# Editing a minibinder against a Ferrimonas EndoU domain protein

The binder covered a surface of strands and loops on the bacterial EndoU nuclease domain-containing protein from Ferrimonas. This surface mixed exposed aromatic and leucine side chains with lysines, asparagines and glycines. All structures and binding effects described here were computed rather than measured, and they may be mistaken.

Target sequence: MRMTNLFFSLIVSTLIWSSVTQAKTCHQNHTAWSNTKPAVNVGHVITGEINKNGKAVGFHSRSGGHDPAGANMIKVLKGPNAKGIYTGQVTLCNGAGWTAKNGFSSFFPDSWTQDQVVQKIIEAHAAAGSPKTGKFSGKVDGITIEGYMCNEGQANCPKGNINTAYPLFL

Starting design, 81 residues: MDIIEFVKNTIAELEKLLEESKDPEAKELIRELINEAQEYLYQLKRFKKFYKDDEDDKDLKSNFITNSKKDLSELVALAKQ

Here is the predicted structure of the unmutated complex.
């Protein structure tokens, strides 16, 4: 009895699938400063960014109920409360894909424009005594706003400016 | 060990490394790592206020604590380089 030679041609089909299921590019945000004195890091506060340790940080505003480019609200966790503050799980673009923020973000009211968010943060900073370094906490419109100033010698973060700020949900 | 105690211990270790460091560039890095660890402390304290021990929040709570311990350990490792 002769065995038939079944030498085939399964090779060709495997090469076509070496694809291009590559990571999609997305808009990665970076440090960006408001045109105010003190300046506010709107790249951190409004859009969020990836820090030097590769962690997703910031993203505290969704003006008009819309995610900014490079940021996604995944799930609302609590709120909105009576002041319009809410919390959620978020992801931020790292250039090639999306990094989940550890924990949650608290959000300023969606009715605040980006300019209003900046102004309210500056008002809270002033109410806290206008510190040039360290943490501040101030109350504006019944909302407690916490933030951190730029540290002395911090790269791309001039002393006296507001590097981060967020509303307290309670 | 409780996660709040873990974070406080991490900050104390970074503060010791800052005090011991003589290199201005290393001191700048360690100050940034301390600020990041303090943000973890504040977020974890607020997490207890926002999320009660109920079934709906259970996986979120466990993941947040686990990932926070990992991230905090990485801050100490960076400070020692």
């Amino acid at each position: 009895m002769r065995m038939t030679n079944l030498f085939f041609s399964l090779i060709v089909s495997t090469l076509i699938w070496s694809s291009v299921t590559q990571a999609k590019t997305c808009h990665q945000n970076h440090t960006a400063w408001s045109n105010t004195k003190p300046a506010v890091n709107v790249g951190h506060v409004i859009t969020g960014e990836i820090n030097k340790n590769g962690k997703a940080v910031g993203f505290h505003s969704r003006s008009g109920g819309h995610d900014p480019a490079g940021a996604n609200m995944i799930k609302v966790l609590k709120g909105p409360n009576a002041k319009g503050i809410y919390t959620g799980q978020v992801t931020l673009c790292n250039g090639a894909g999306w990094t989940a923020k550890n924990g949650f973000s608290s959000f300023f009211p969606d009715s605040w424009t980006q300019d209003q968010v900046v102004q309210k943060i500056i008002e809270a900073h002033a109410a806290a005594g206008s510190p040039k370094t360290g943490k501040f906490s101030g109350k504006v419109d019944g909302i407690t706003i916490e933030g951190y100033m730029c540290n002395e010698g911090q790269a791309n973060c001039p002393k006296g400016n507001i590097n981060t700020a967020y509303p307290l949900f309670l | 060990m409780d996660i709040i105690e873990f974070v406080k211990n991490t900050i104390a270790e970074l503060e010791k490394l800052l005090e011991e460091s003589k290199d201005p560039e290393a001191k700048e890095l360690i100050r940034e790592l301390i600020n990041e660890a303090q943000e973890y402390l504040y977020q974890l304290k607020r997490f207890k206020k926002f999320y009660k021990d109920d079934e709906d929040d259970k996986d979120l709570k466990s993941n947040f604590i686990t990932n926070s311990k990992k991230d905090l350990s990485e801050l100490v490792a960076l400070a020692k380089q």

At the start, the binder's second helix ran past target K52, N151, Y148, F104 and L170. The loop that followed met target L77 and K78, and the third helix reached target N102 and K55. Each candidate was made from the best design so far, called the reference, and compared with it.

## 1. Candidate D57V

Binder D57, in the loop between the second and third helices, formed a salt bridge with target K78. Replacing it with valine improved predicted binding, and D57V entered the reference.

V57 only grazed target L77, and binder K49 lost its contact with target L170. These contacts did not explain the gain, though the result suggested that this particular salt bridge was dispensable.

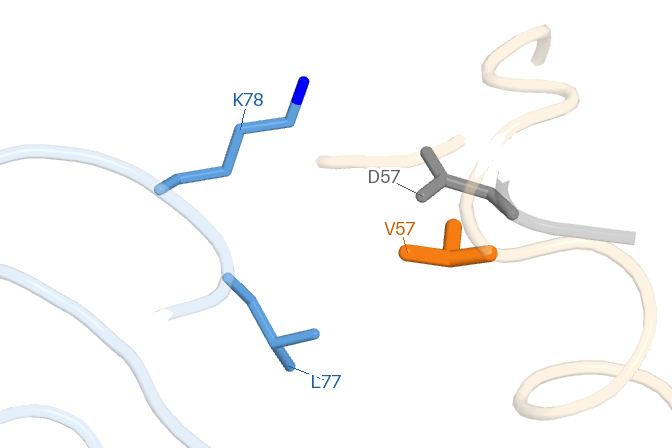
D57V near target L77 and K78, with the old side chain in gray, the new one in orange and target residues in blue. These views use one predicted model apiece and draw its polar contacts as dashes; the discussion ignores those that don't recur across predictions.

## 2. Candidate R31F and Q38R

Neither R31 nor Q38, both on the binder's second helix, had a steady contact with the target. Changing them together greatly improved predicted binding, and both edits were carried forward.

The pose shifted. F31 lay against target N151, G153 and Q154, while R38 rested on target Y148 and hydrogen-bonded to N151. A flat ring can cover the exposed backbone of a glycine-containing loop, and arginine can lie along a tyrosine face. Either could have helped, and this candidate did not separate them.

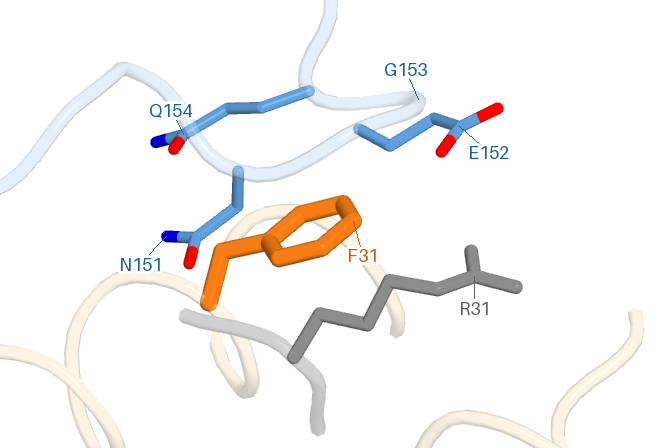
R31F beside target N151, E152, G153 and Q154.

## 3. Candidate F31R and L44F

Both edits fell on the second helix, where binder F31 covered target N151, G153 and Q154 and binder L44 made no lasting target contact. Predicted binding was sharply reduced, so the reference was kept.

The complex could not be modelled with confidence, leaving no new contacts to interpret. Losing the ring at 31 was a plausible cause, but the bulkier F44 might also have disturbed the binder's fold.

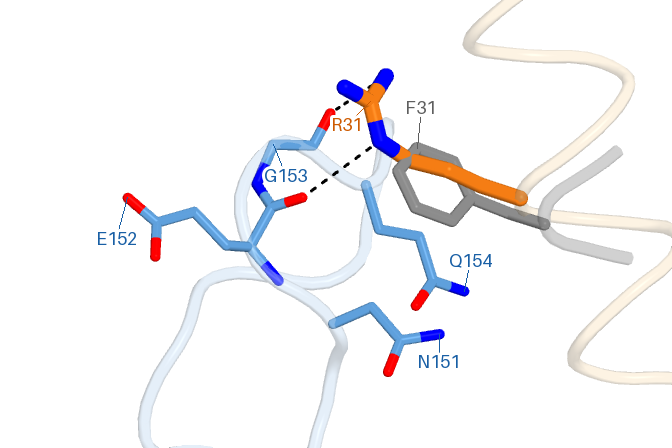
F31R with the target loop of N151, E152, G153 and Q154.

## 4. Candidate F47M

Binder F47, late in the second helix, rested against target F104. With methionine there, predicted binding was reduced, and the edit was dropped.

M47 still touched target F104, and binder Y42 gained a hydrogen bond to target S106. A flexible chain probably matched the target's ring less well than another rigid ring did.

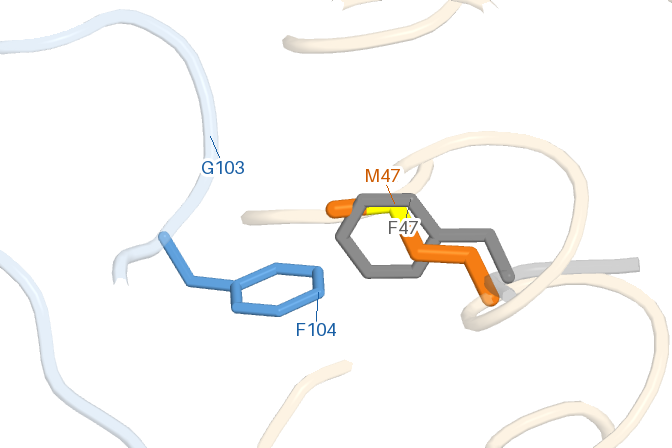
F47M next to target G103 and F104.

## 5. Candidate Q43K

From the second helix, binder Q43 hydrogen-bonded to the backbone of target N102 and F104 and lay against G103 and F104. Lysine brought a large reduction in predicted binding and was not retained.

K43 kept the bond to target N102 and still touched F104, but the F104 backbone bond and the G103 contact disappeared. Binder R46 also lost its bond to the backbone of target L170. Glutamine can both donate and accept hydrogen bonds, whereas lysine only donates, which likely suited this stretch of backbone poorly.

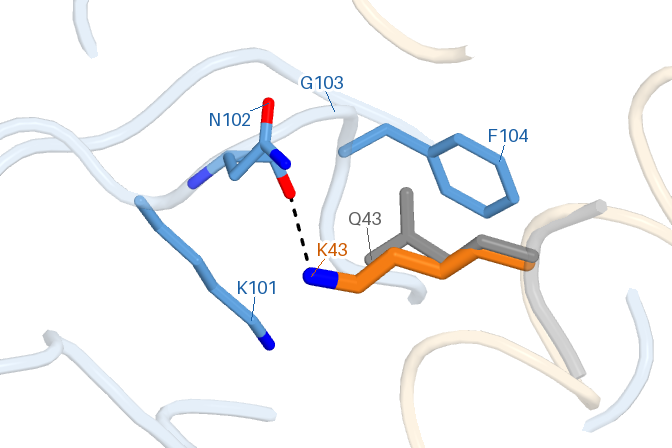
Q43K alongside target K101, N102, G103 and F104.

## 6. Candidate F31R and E32Q

Binder F31 sat on target N151, G153 and Q154, and its neighbour E32 touched target K52 and hydrogen-bonded to its backbone. The pair of edits reduced predicted binding severely, and neither was kept.

No reliable binding arrangement emerged. F31R had now appeared in two such candidates, which cast suspicion on it, although removing the charge of E32 beside a target lysine could also have contributed.

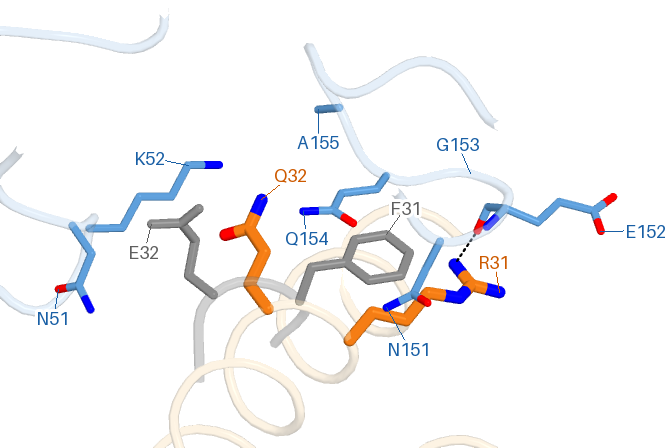
F31R and E32Q with target N51, K52 and the loop from N151 to A155.

## 7. Candidate F47A

This edit cut binder F47, which lay against target F104, down to a methyl group. Predicted binding was reduced, and phenylalanine stayed.

A47 scarcely reached target F104. Binder F31, E39 and Y40 picked up contacts elsewhere, while the bond from binder R46 to target L170 and the salt bridge from binder D56 to target K78 were among the losses. Together with F47M, this suggested that an aromatic ring was the better partner for target F104.

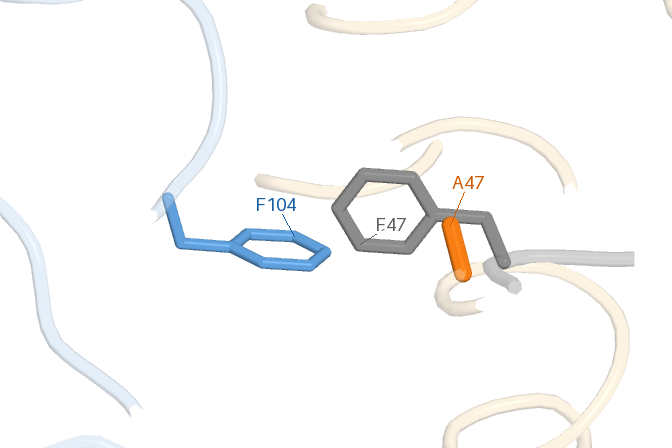
F47A facing target F104.

## 8. Candidate F31Y and Y42M

Binder F31 covered target N151, G153 and Q154, while Y42, midway along the same helix, nestled against target F104, Y166 and L168. The combination reduced predicted binding, leaving the reference in place.

Y31 preserved the ring's contacts and added a hydrogen bond to the backbone of target E152. M42 held only target Y166, and binder Q43 and R46 lost bonds to the backbone of target N102 and L170. The thinner packing at 42 looked the likelier cause, but the edits were not separated here.

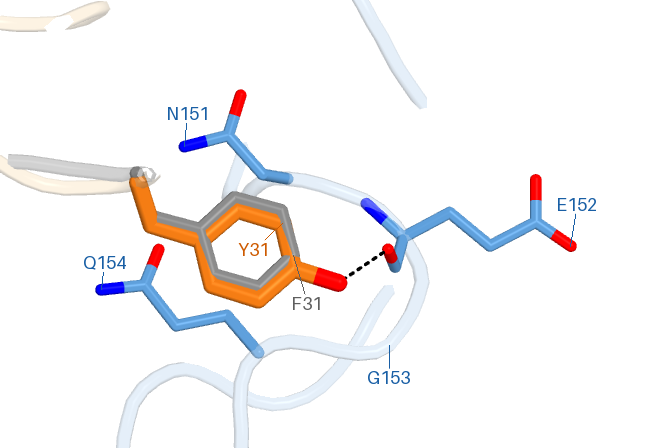
F31Y by target N151, E152, G153 and Q154.

## 9. Candidate F50H

At the end of the second helix, binder F50 leaned on target L170. Histidine improved predicted binding, and this candidate became the reference.

H50 kept the L170 contact. Farther away, the backbone of binder K27 gained a hydrogen bond to target Q154 and binder F31 reached target C150, while binder Y51 left target F104. A smaller, more polar ring may have suited this edge of the interface, though the local contacts offered no clear explanation.

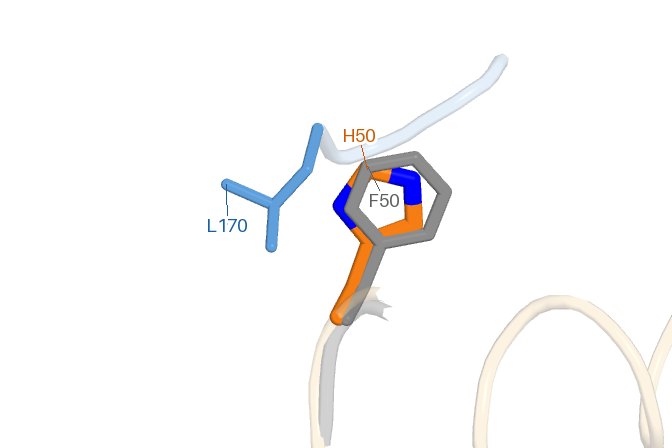
F50H beside target L170.

## 10. Candidate N35D and Y42M

On the second helix, binder N35 lightly brushed target Y148 and N163, and binder Y42 contacted target F104, Y166 and L168. Predicted binding was reduced with these edits, and both were set aside.

D35 formed a hydrogen bond to target N163, but M42 again touched only Y166. The new bonds and contacts were mixed with losses, including the hold of binder K27 on target Q154. The shared Y42M edit was a reasonable suspect, while the effect of N35D remained unknown.

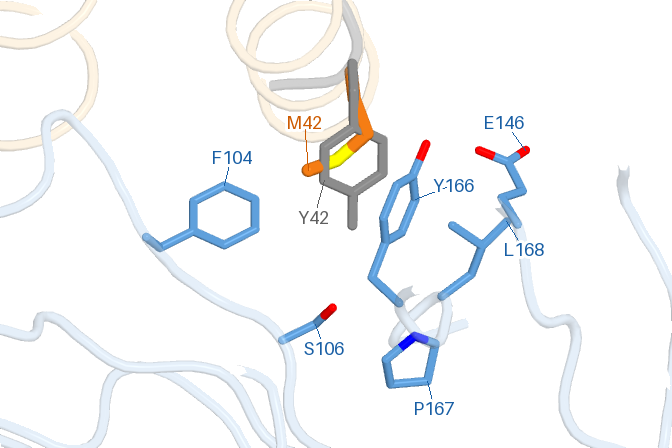
Y42M among target F104, S106, E146, Y166, P167 and L168.

## 11. Candidate E32D

Binder E32 lay against target K52 and hydrogen-bonded to its backbone. Shortening it to aspartate reduced predicted binding, so glutamate remained.

D32 kept both interactions and also touched target N51, so the contacts did not account for the decline. Aspartate's weaker tendency to form a helix was one possible reason.

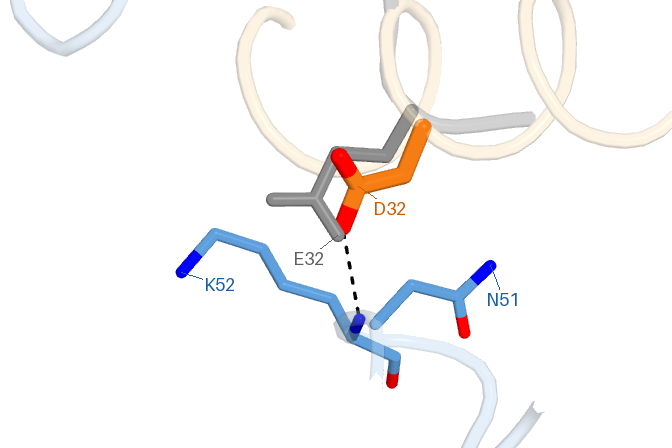
E32D near target N51 and K52.

## 12. Candidate R38Q

In the current reference, binder R38 rested on target Y148. Returning it to glutamine greatly reduced predicted binding, and arginine was retained.

Q38 still touched target Y148, while binder F31 lost target C157 and binder Y51 regained target F104. These modest changes did not explain so large an effect, but arginine may have offered a cation–π interaction that a neutral amide could not. This reversal showed that R38 mattered in its own right in the predictions.

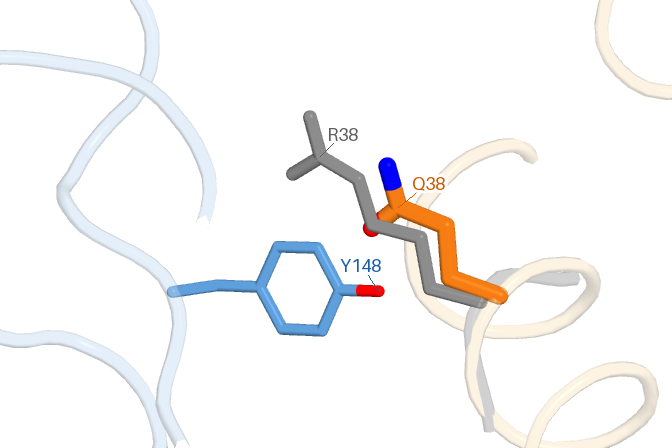
R38Q against target Y148.

## 13. Candidate E28M and N67W

Binder E28, on the second helix, touched target Q154 and N156 and hydrogen-bonded to the backbone of A155. Binder N67, on the third helix, hydrogen-bonded to target N102. A steep reduction in predicted binding followed, and the reference stood.

The binder could not be placed on the target with confidence. Both edits put larger, hydrophobic side chains where polar groups had made hydrogen bonds, so either or both could have been responsible.

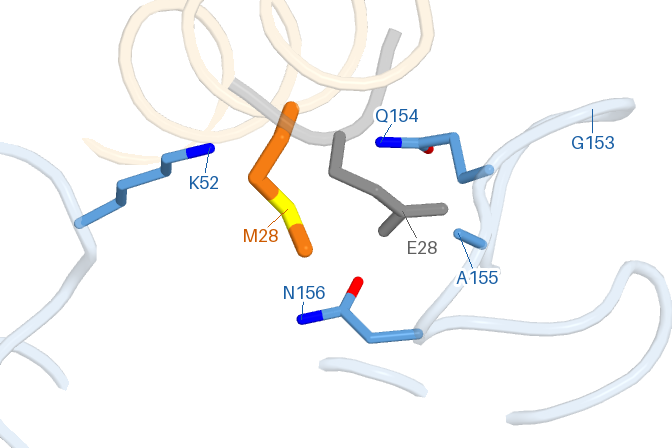
E28M with target K52, G153, Q154, A155 and N156.

## 14. Candidate Y42M

Here the sole edit was to binder Y42, whose ring contacted target F104, Y166 and L168. Predicted binding was reduced, and tyrosine was kept.

M42 touched target Y148 instead of those residues, and contacts around the target's Q154 loop rearranged. Methionine apparently could not span the hydrophobic patch as the broad ring did. This edit alone could therefore have explained candidates 8 and 10, leaving F31Y and N35D unresolved.

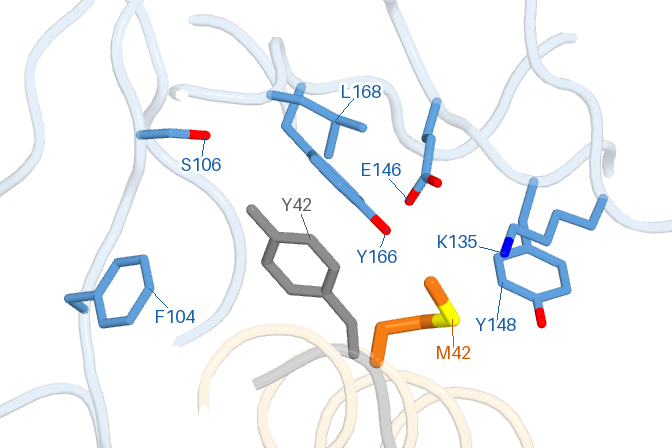
Y42M with target F104, Y148, Y166, L168 and nearby residues.

## 15. Candidate L29E

Binder L29, on the second helix, made only glancing contact with target K52. Glutamate at this position reduced predicted binding and was discarded.

E29 also just skimmed target K52, forming no salt bridge, and binder Y51 regained target F104. The interface gave no evident reason for the result. Leucine may have been supporting the binder's own packing.

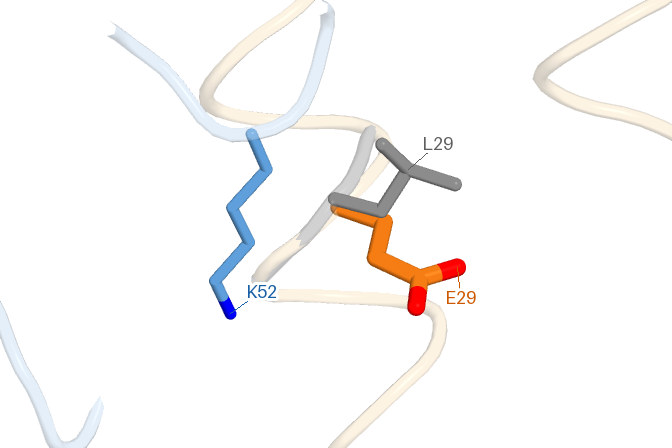
L29E close to target K52.

## 16. Candidate D54G and D71P

Binder D54, in the loop, formed a salt bridge with target K78, and binder D71, in the third helix, formed one with target K55. Predicted binding was strongly reduced, and neither edit was adopted.

The pose shifted, neither new residue held a steady target contact, and binder K27, E28 and F31 lost contacts with target Q154, N156 and C150, respectively. The missing charges, a looser loop or a proline-distorted helix could each have contributed.

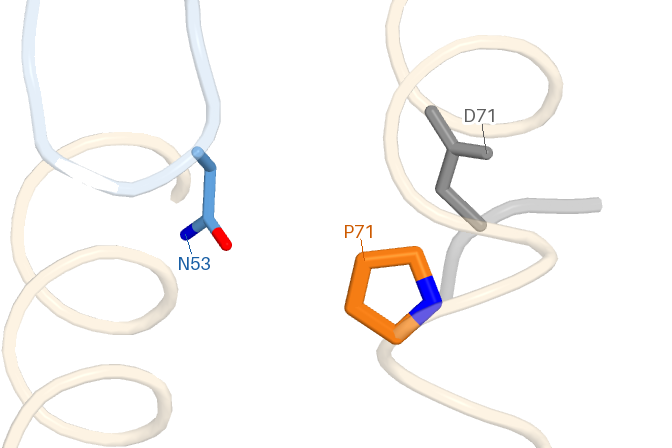
D71P near target N53, with the old binder laid onto the new pose.

## The best design and what the target favored

Candidate 9 was the best overall, carrying D57V, R31F, Q38R and F50H. Its predicted binding was greatly improved over the start, and its interface was modelled with confidence.

Final design: MDIIEFVKNTIAELEKLLEESKDPEAKELIFELINEAREYLYQLKRFKKHYKDDEDVKDLKSNFITNSKKDLSELVALAKQ

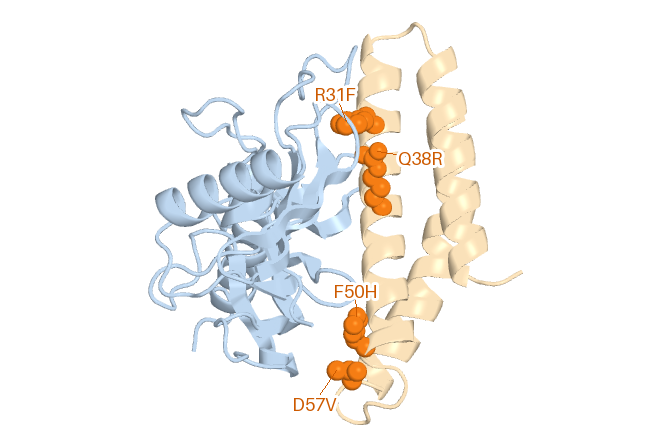
The whole final complex, with the target in pale blue, the binder in pale orange and the side chains that differ from the start as orange spheres.

The predictions favored an interface carried by the binder's second helix. Single edits gave the clearest support for arginine at 38 against target Y148 and glutamine at 43 along the backbone of target N102 to F104. They also favored aromatic rings at 42 and 47 around target F104, glutamate at 32 beside target K52, leucine at 29, histidine at 50 and valine at 57.

Paired edits gave less certain support for phenylalanine at 31 over the target's N151 to Q154 loop, hydrogen-bonding side chains at 28 and 67, and aspartates at 54 and 71 facing target K78 and K55.

The changes to avoid, by these predictions, were trading the rings at 42 or 47 for methionine, shrinking 47 or 32, and putting glutamine at 38, lysine at 43 or glutamate at 29. Arginine at 31 and proline in the third helix were also suspect, though neither was isolated.